Nanobody variants against a Natrialbaceae polyketide cyclase

An arginine projects from a helix of the target, a polyketide cyclase from Natrialbaceae, and aromatic side chains of the starting nanobody gather around it. All effects on binding described here are estimated from computed structures, and none has been tested by experiment.

Target sequence: MSDDRPVAVTLENRLMSNGYYVTDYEETDGGIDLTYEAVSESETVTSHEVGVVVRTVLTIDDEREDWNPGRLEVTSTTTDGSVRGRWHVEASWFRELAGGLSSLEFSERVLETVRTPLEE

Starting nanobody: QVQLQESGGGLVQPGGSLRLSCAASGFPFSGKWMSWVRQAPGEGREWVSSIFSVFDFIYYADSVKGRFTIARDNVKNTLYLLMDSLKSDDTAVYYCARGLPDSTEAKSWGQGTQVTVSS

A model of the two together, with the target as the first chain:
Amino acid sequence: MSDDRPVAVTLENRLMSNGYYVTDYEETDGGIDLTYEAVSESETVTSHEVGVVVRTVLTIDDEREDWNPGRLEVTSTTTDGSVRGRWHVEASWFRELAGGLSSLEFSERVLETVRTPLEE
Amino acid sequence: QVQLQESGGGLVQPGGSLRLSCAASGFPFSGKWMSWVRQAPGEGREWVSSIFSVFDFIYYADSVKGRFTIARDNVKNTLYLLMDSLKSDDTAVYYCARGLPDSTEAKSWGQGTQVTVSS
């Protein structure tokens, strides 16, 4: 009630504060399909930025009683549009984390989904 | 029912060390921010440090950076603050909190534990 801003706006603002500039955001069936660009020396997505996005989503979930994350699909690009990597979090993994799944197992699952152009 | 119980405070000389603990119950640490916030006599609350349970994000206030270390044990549901090189300015009640970095607001608070740094 006290915070009526759409989740998309909050997520975009917080990612921008970390140097991740959202260029596309769609909600489908309770999930999020997110594309952001980053100015980075790394040409591929890093585990740190995966963590920043996940941390931001989980923080919003904790703050908002009327919202839970669904499946999160993420594409990271350079400023000129080249893909740095893609990764995702299944909706069930978010629910399992809340139900006691260890942080280590959760993060390992997410990082195993990372695909980069160099790995294709 | 969420409960946070701090311990480990005490009287220490400048340059000394203390280890604070916060036992948590009634919620899992997984996917949560936990923070230490302190309040000196006659002052407002000051955020000290925060840790996130996944991907190990850790943040410190500039006033304690390099001297304090935050840690957590997700199995024991316990938050720690290791304080080294203590100064008189660190004298305060230290609170464990379910709060965000750089914030003195929190969903839940402990009772606090007194740290006194005095020569």
């Amino acid at each position: 009630m006290s915070d009526d801003r759409p989740v998309a706006v909050t997520l975009e603002n917080r990612l921008m504060s970390n140097g991740y500039y959202v260029t596309d955001y769609e909600e489908t069936d309770g999930g999020i399909d997110l594309t952001y660009e980053a100015v980075s020396e790394s040409e591929t997505v890093t585990s740190h930025e995966v963590g920043v996005v996940v941390r931001t989503v989980l923080t919003i979930d904790d703050e908002r009683e009327d919202w839970n994350p669904g499946r999160l699909e993420v594409t990271s690009t350079t400023t000129d549009g080249s893909v740095r990597g893609r990764w995702h979090v299944e909706a069930s993994w978010f629910r399992e984390l809340a139900g006691g799944l260890s942080s280590l197992e959760f993060s390992e699952r997410v990082l195993e989904t990372v695909r980069t152009p160099l790995e294709e | 029912q969420v409960q946070l119980q701090e311990s480990g405070g005490g009287l220490v000389q400048p340059g000394g060390s203390l280890r604070l603990s916060c036992a948590a119950s009634g919620f899992p640490f997984s996917g949560k921010w936990m923070s230490w916030v302190r309040q000196a006599p006659g002052e407002g609350r000051e955020w000290v440090s925060s840790i996130f349970s996944v991907f190990d994000f850790i943040y410190y206030a500039d006033s304690v950076k390099g001297r304090f270390t935050i840690a957590r044990d997700n199995v024991k549901n316990t938050l720690y603050l290791l304080m080294d090189s203590l100064k008189s300015d660190d004298t305060a009640v230290y609170y464990c909190a379910r709060g965000l970095p750089d914030s003195t607001e929190a969903k839940s608070w402990g009772q606090g534990t007194q740290v006194t740094v005095s020569s």

Numbering is sequential along each chain and follows no antibody scheme. The target's arginine, Arg55, meets binder Trp33 in CDR1 and Phe52, Phe57 and Tyr59 in CDR2, while CDR3 pairs with target Asp62. Each round edits the best design so far, and edits are kept only if they improve on it.

Round 1 changes leucine 100 to proline in CDR3, where the leucine only grazes target Thr59 and Glu63. Computed binding is about level, and leucine stays. The proline makes no lasting contact, which suggests that this side chain contributes little.

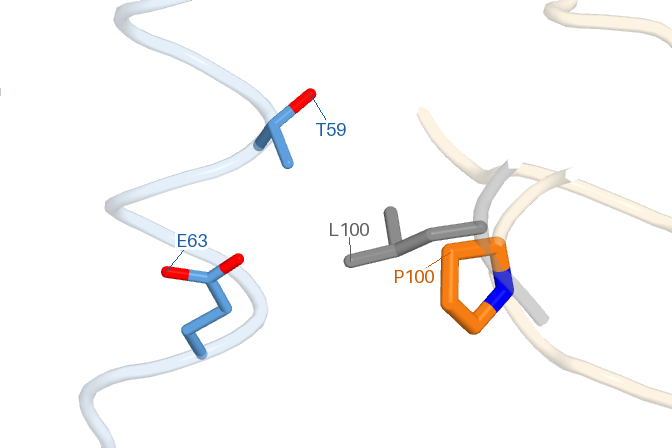
Leucine 100 to proline near target Thr59 and Glu63, with the old side chain gray, the new one orange and the target's residues blue. Dashes in these pictures mark polar contacts in a single prediction; only those that persist from model to model count as bonds in the text.

Round 2 changes serine 30 to leucine and serine 53 to leucine. Ser30 rests against target Leu97, and the backbone of Ser53 hydrogen-bonds to target Ser103. The calculation disfavors the pair and finds no reliable binding position. Greasy bulk may suit these small polar sites poorly, though the edits cannot be separated.

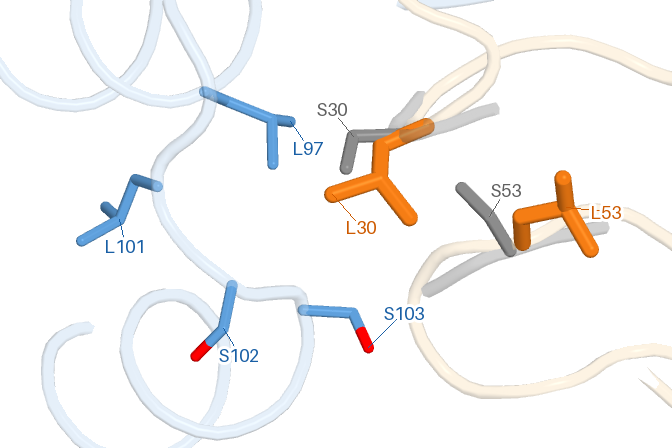
Serines 30 and 53 to leucine, with target Leu97 and Ser103.

Round 3 changes phenylalanine 55 to serine and the peripheral leucine 100 to arginine. Phe55 lies against target Val50, Gly51, Val54, Ser107 and Leu111. Computed binding goes down sharply, and the complex is uncertain. Serine probably leaves this largely hydrophobic patch uncovered, although the new charge may also matter.

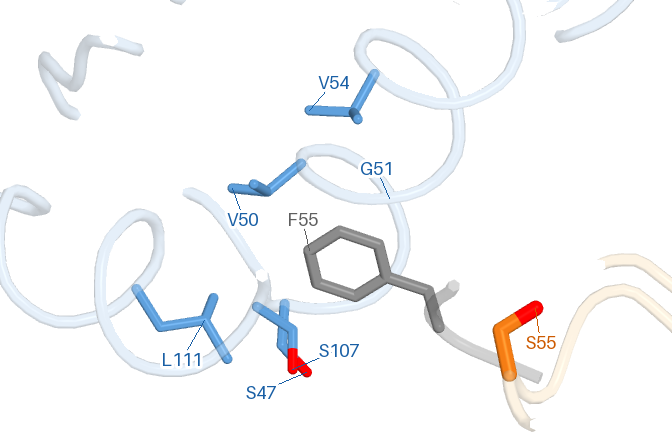
Phenylalanine 55 to serine, with target Val50, Val54 and Leu111.

Round 4 changes serine 30 to tyrosine, beside target Leu97, and phenylalanine 52 to glutamine, replacing a ring that presses on target Arg55 and Leu58. The variant is strongly disfavored and cannot be placed with confidence. Glutamine may be a poor substitute for the nonpolar ring, or tyrosine may crowd its site.

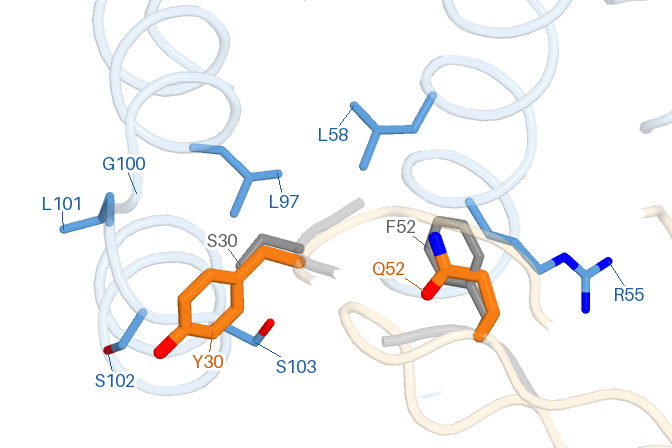
Serine 30 to tyrosine and phenylalanine 52 to glutamine, with target Arg55, Leu58 and Leu97.

Round 5 changes phenylalanine 52 to glycine and phenylalanine 55 to valine, at target Arg55 and the hydrophobic patch respectively. Computed binding drops steeply. No dependable complex emerges, plausibly because much of the packing surface of CDR2 is gone.

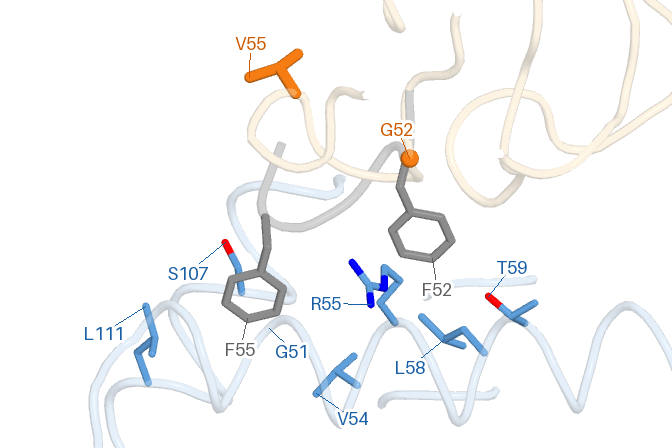
Phenylalanine 52 to glycine and phenylalanine 55 to valine, with target Val54, Arg55 and Leu58.

Round 6 changes serine 30 to glutamine, again at the contact with target Leu97. The calculation favors this edit, and it is carried forward. Gln30 keeps that contact, and binder Pro28 now meets target Ala98. A longer, flexible polar side chain seems to fit where the target's helix gives way to a loop.

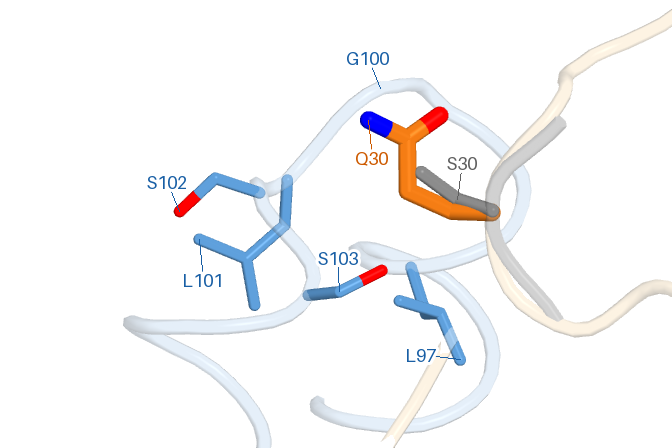
Serine 30 to glutamine, with target Leu97 and Gly100 through Ser103.

Round 7 changes phenylalanine 52 to methionine, at target Arg55 and Leu58, and leucine 100 to asparagine, near target Glu63. Computed binding goes down. Met52 touches Arg55 but not Leu58, and Pro28 leaves target Ala98. Asn100 hydrogen-bonds to Glu63 and binder Val54 reaches Leu58, but these gains apparently do not make up for the ring.

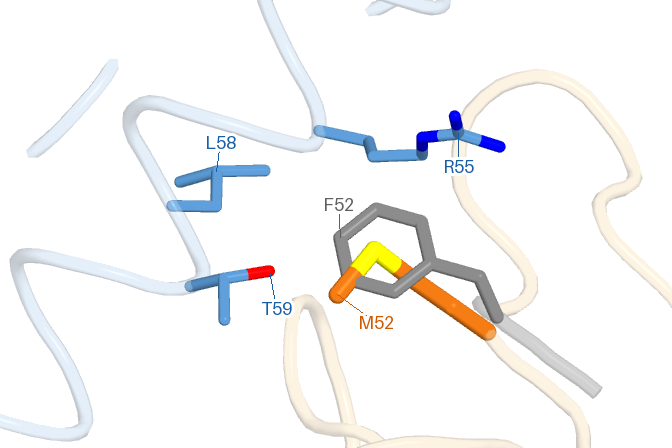
Phenylalanine 52 to methionine, with target Arg55, Leu58 and Thr59.

Round 8 changes proline 28 to valine and glutamine 30 to isoleucine, replacing the partners of target Ala98 and Leu97. The pair is heavily disfavored. Ile30 touches both target residues, Val28 only brushes Ala98, and binder Phe57 loses target His48. The nanobody may sit differently, but these modest shifts do not explain so large a drop.

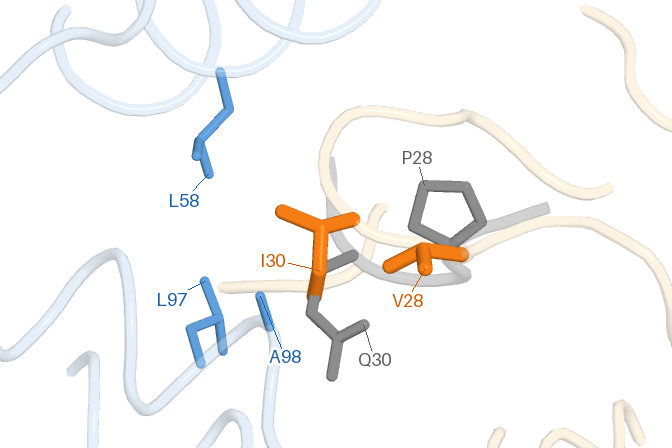
Proline 28 to valine and glutamine 30 to isoleucine, with target Leu97 and Ala98.

Round 9 changes glutamine 30 to valine, at target Leu97, and phenylalanine 52 to valine, at target Arg55 and Leu58. Computed binding falls far, leaving no trustworthy contacts to inspect. Short, branched valine may lack the reach needed at either site.

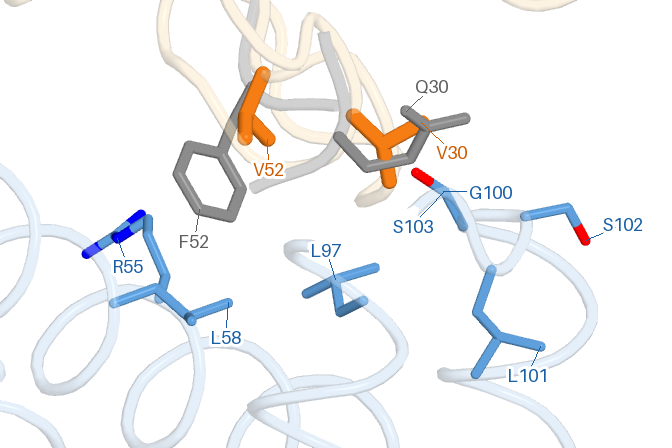
Glutamine 30 and phenylalanine 52 to valine, with target Arg55, Leu58 and Leu97.

Round 10 changes phenylalanine 52 to tyrosine, beside target Arg55, and lysine 107 to glutamate. Lys107 forms a salt bridge with target Asp62 and hydrogen-bonds to its backbone. The calculation strongly disfavors the variant and leaves its placement unresolved. Glutamate would be expected to repel Asp62, so the cost of the tyrosine's hydroxyl is unknown.

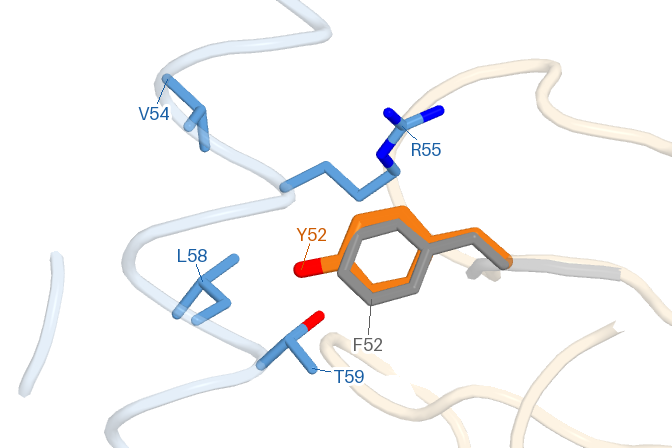
Phenylalanine 52 to tyrosine, with target Arg55 and Leu58.

Round 11 changes phenylalanine 57 to aspartate. The ring covers target His48, Gly51, Val52 and Arg55. Computed binding goes down greatly, with no convincing complex. This single edit shows that the position matters, probably because a broad ring can lie over the helix at the glycine, where a carboxylate would be costly to bury.

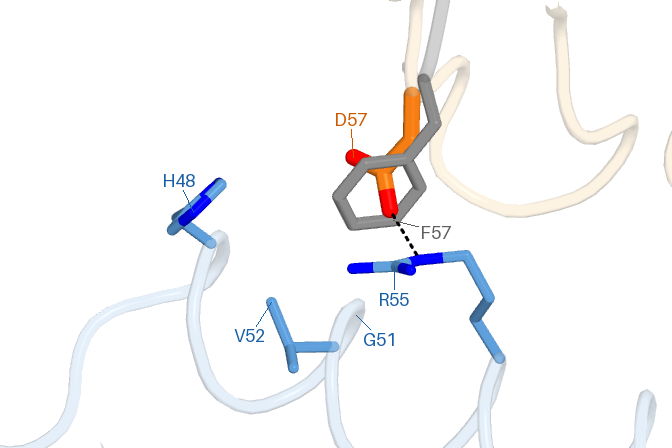
Phenylalanine 57 to aspartate, with target His48, Gly51, Val52 and Arg55.

Round 12 changes phenylalanine 55 to leucine and phenylalanine 57 to glycine, replacing rings that both touch target Gly51. The variant is strongly disfavored, and its contacts are uncertain. Leucine preserves hydrophobic character, but its smaller size, the missing side chain at 57, or both may leave the helix poorly covered.

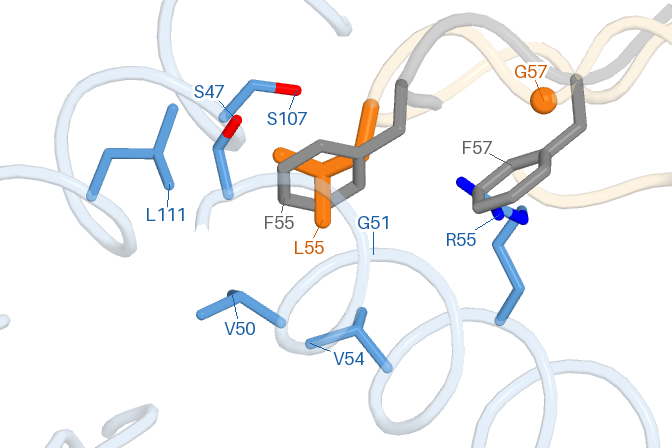
Phenylalanine 55 to leucine and phenylalanine 57 to glycine, with target Gly51, Val54 and Arg55.

Round 13 changes phenylalanine 29 to isoleucine and serine 53 to aspartate. Phe29 has no persistent target contact, while Ser53 bonds through its backbone to target Ser103. Computed binding goes up, and both edits are kept. Ile29 stays off the target, and Asp53 hydrogen-bonds to Ser103. Gln30 gains bonds to the backbone of target Leu97 and Leu101, and binder Val54 meets target Leu58, although Pro28 and Phe57 lose target Ala98 and His48 respectively. Better hydrogen bonding around the loop may explain the gain, but neither edit can be credited alone.

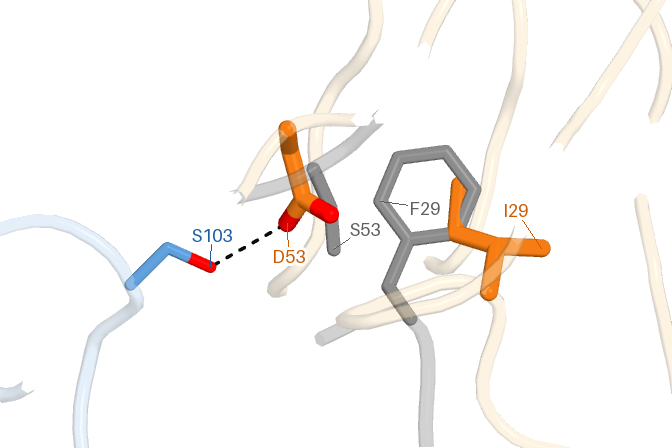
Phenylalanine 29 to isoleucine and serine 53 to aspartate, with target Ser103.

Round 14 changes phenylalanine 55 to histidine and phenylalanine 57 to valine. Phe55 covers the hydrophobic patch, now including target Val110, and Phe57 lies on target Gly51, Val52 and Arg55. Computed binding falls sharply, and no clear arrangement is predicted. A more polar ring and a shorter side chain probably match these surfaces poorly.

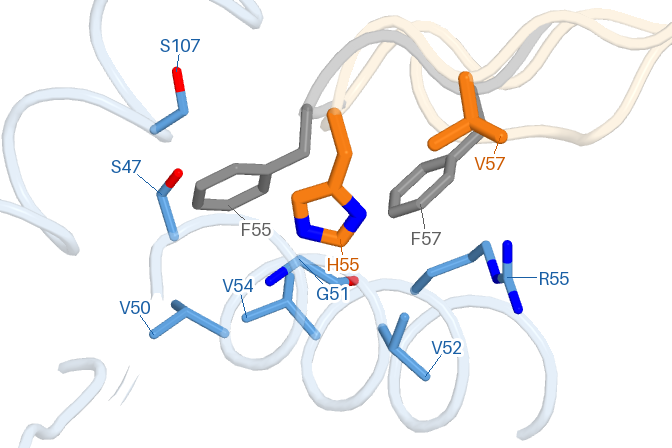
Phenylalanine 55 to histidine and phenylalanine 57 to valine, with target Val50, Gly51 and Arg55.

Round 15 changes aspartate 56 to asparagine and arginine 98 to tyrosine. Asp56 has no stable target partner, and Arg98 forms a salt bridge with target Asp62. The calculation favors the pair, which joins the best design so far. Tyr98 both leans on Asp62 and hydrogen-bonds to it, and the binder's own Ser103 bonds to target Glu63. Tyrosine may add packing while Lys107 still supplies the charge. Asn56 makes no steady contact, but removing a negative charge could also help.

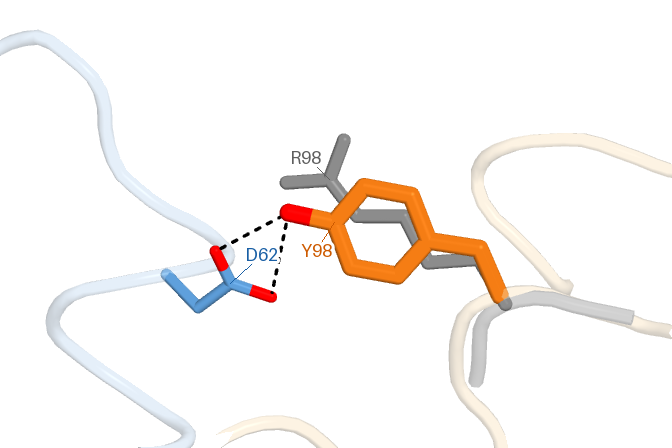
Arginine 98 to tyrosine, with target Asp62.

Round 16 changes phenylalanine 57 to tyrosine and tyrosine 98 to arginine. Phe57 again touches target His48 along with Gly51, Val52 and Arg55, and Tyr98 engages target Asp62. Computed binding goes down markedly. Tyr57 hydrogen-bonds to the backbone of His48 and Val52 but no longer packs against Val52. Arg98 restores its salt bridge, and binder Ser103 loses target Glu63. The drop exceeds the gain in round 15, hinting that the hydroxyl carries a cost beyond the reversal at 98.

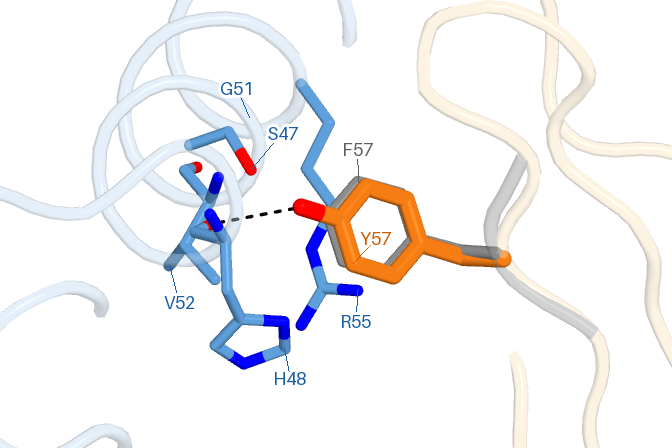
Phenylalanine 57 to tyrosine, with target His48, Val52 and Arg55.

Round 17 changes phenylalanine 52 to valine, at target Arg55 and Leu58, and aspartate 53 to asparagine, at target Ser103. The calculation heavily disfavors the pair and yields no reliable complex. Loss of the ring is a plausible cause, as in earlier rounds, though a weaker hydrogen bond from asparagine may contribute.

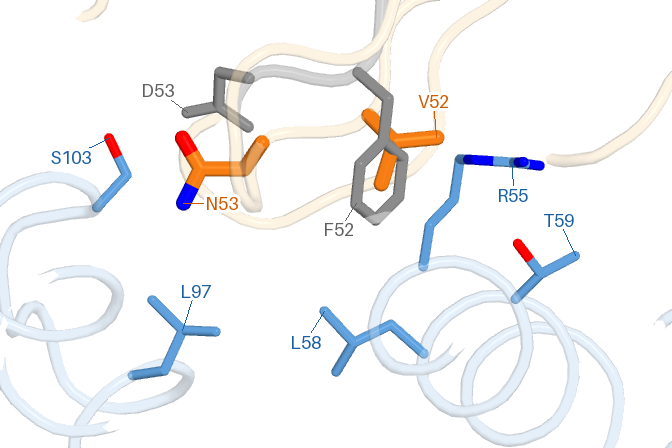
Phenylalanine 52 to valine and aspartate 53 to asparagine, with target Arg55, Leu58 and Ser103.

The best design overall comes from round 15. It carries Ile29, Gln30, Asp53, Asn56 and Tyr98, its interface is confidently predicted, and its computed binding is far above that of the start.

Final nanobody: QVQLQESGGGLVQPGGSLRLSCAASGFPIQGKWMSWVRQAPGEGREWVSSIFDVFNFIYYADSVKGRFTIARDNVKNTLYLLMDSLKSDDTAVYYCAYGLPDSTEAKSWGQGTQVTVSS

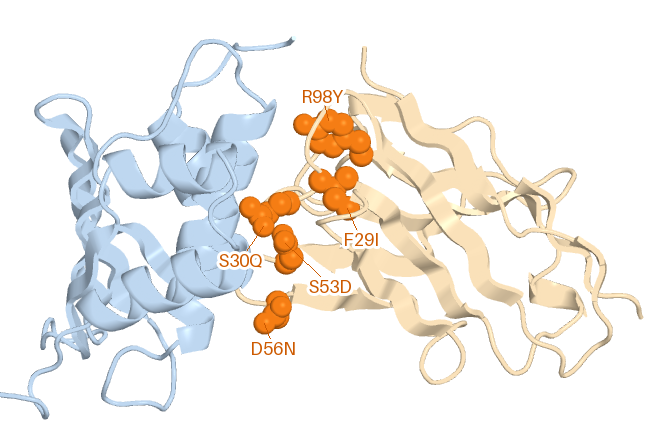
The final complex, with the target pale blue, the binder pale orange and side chains that differ from the start as orange spheres.

The predictions favor an aromatic core with polar edges. In the core, binder Phe52 lies on target Arg55 and Leu58, Phe55 covers the hydrophobic patch, and Phe57 spans the helix at Gly51. Every variant replacing one of these rings is disfavored, though only position 57 is edited alone. Binder Trp33 and Tyr59 also contact Arg55 but are never varied.

At one edge, the predictions favor hydrogen-bonding side chains, binder Gln30 and Asp53, facing the target from Leu97 to Ser103. At the other, they favor binder Tyr98 together with the positive Lys32 and Lys107 around target Asp62. They argue against smaller or more polar residues in the core, aliphatic residues at binder position 30 and, probably, a negative charge at 107. An added hydrogen bond does not appear to be worth a loss of core packing.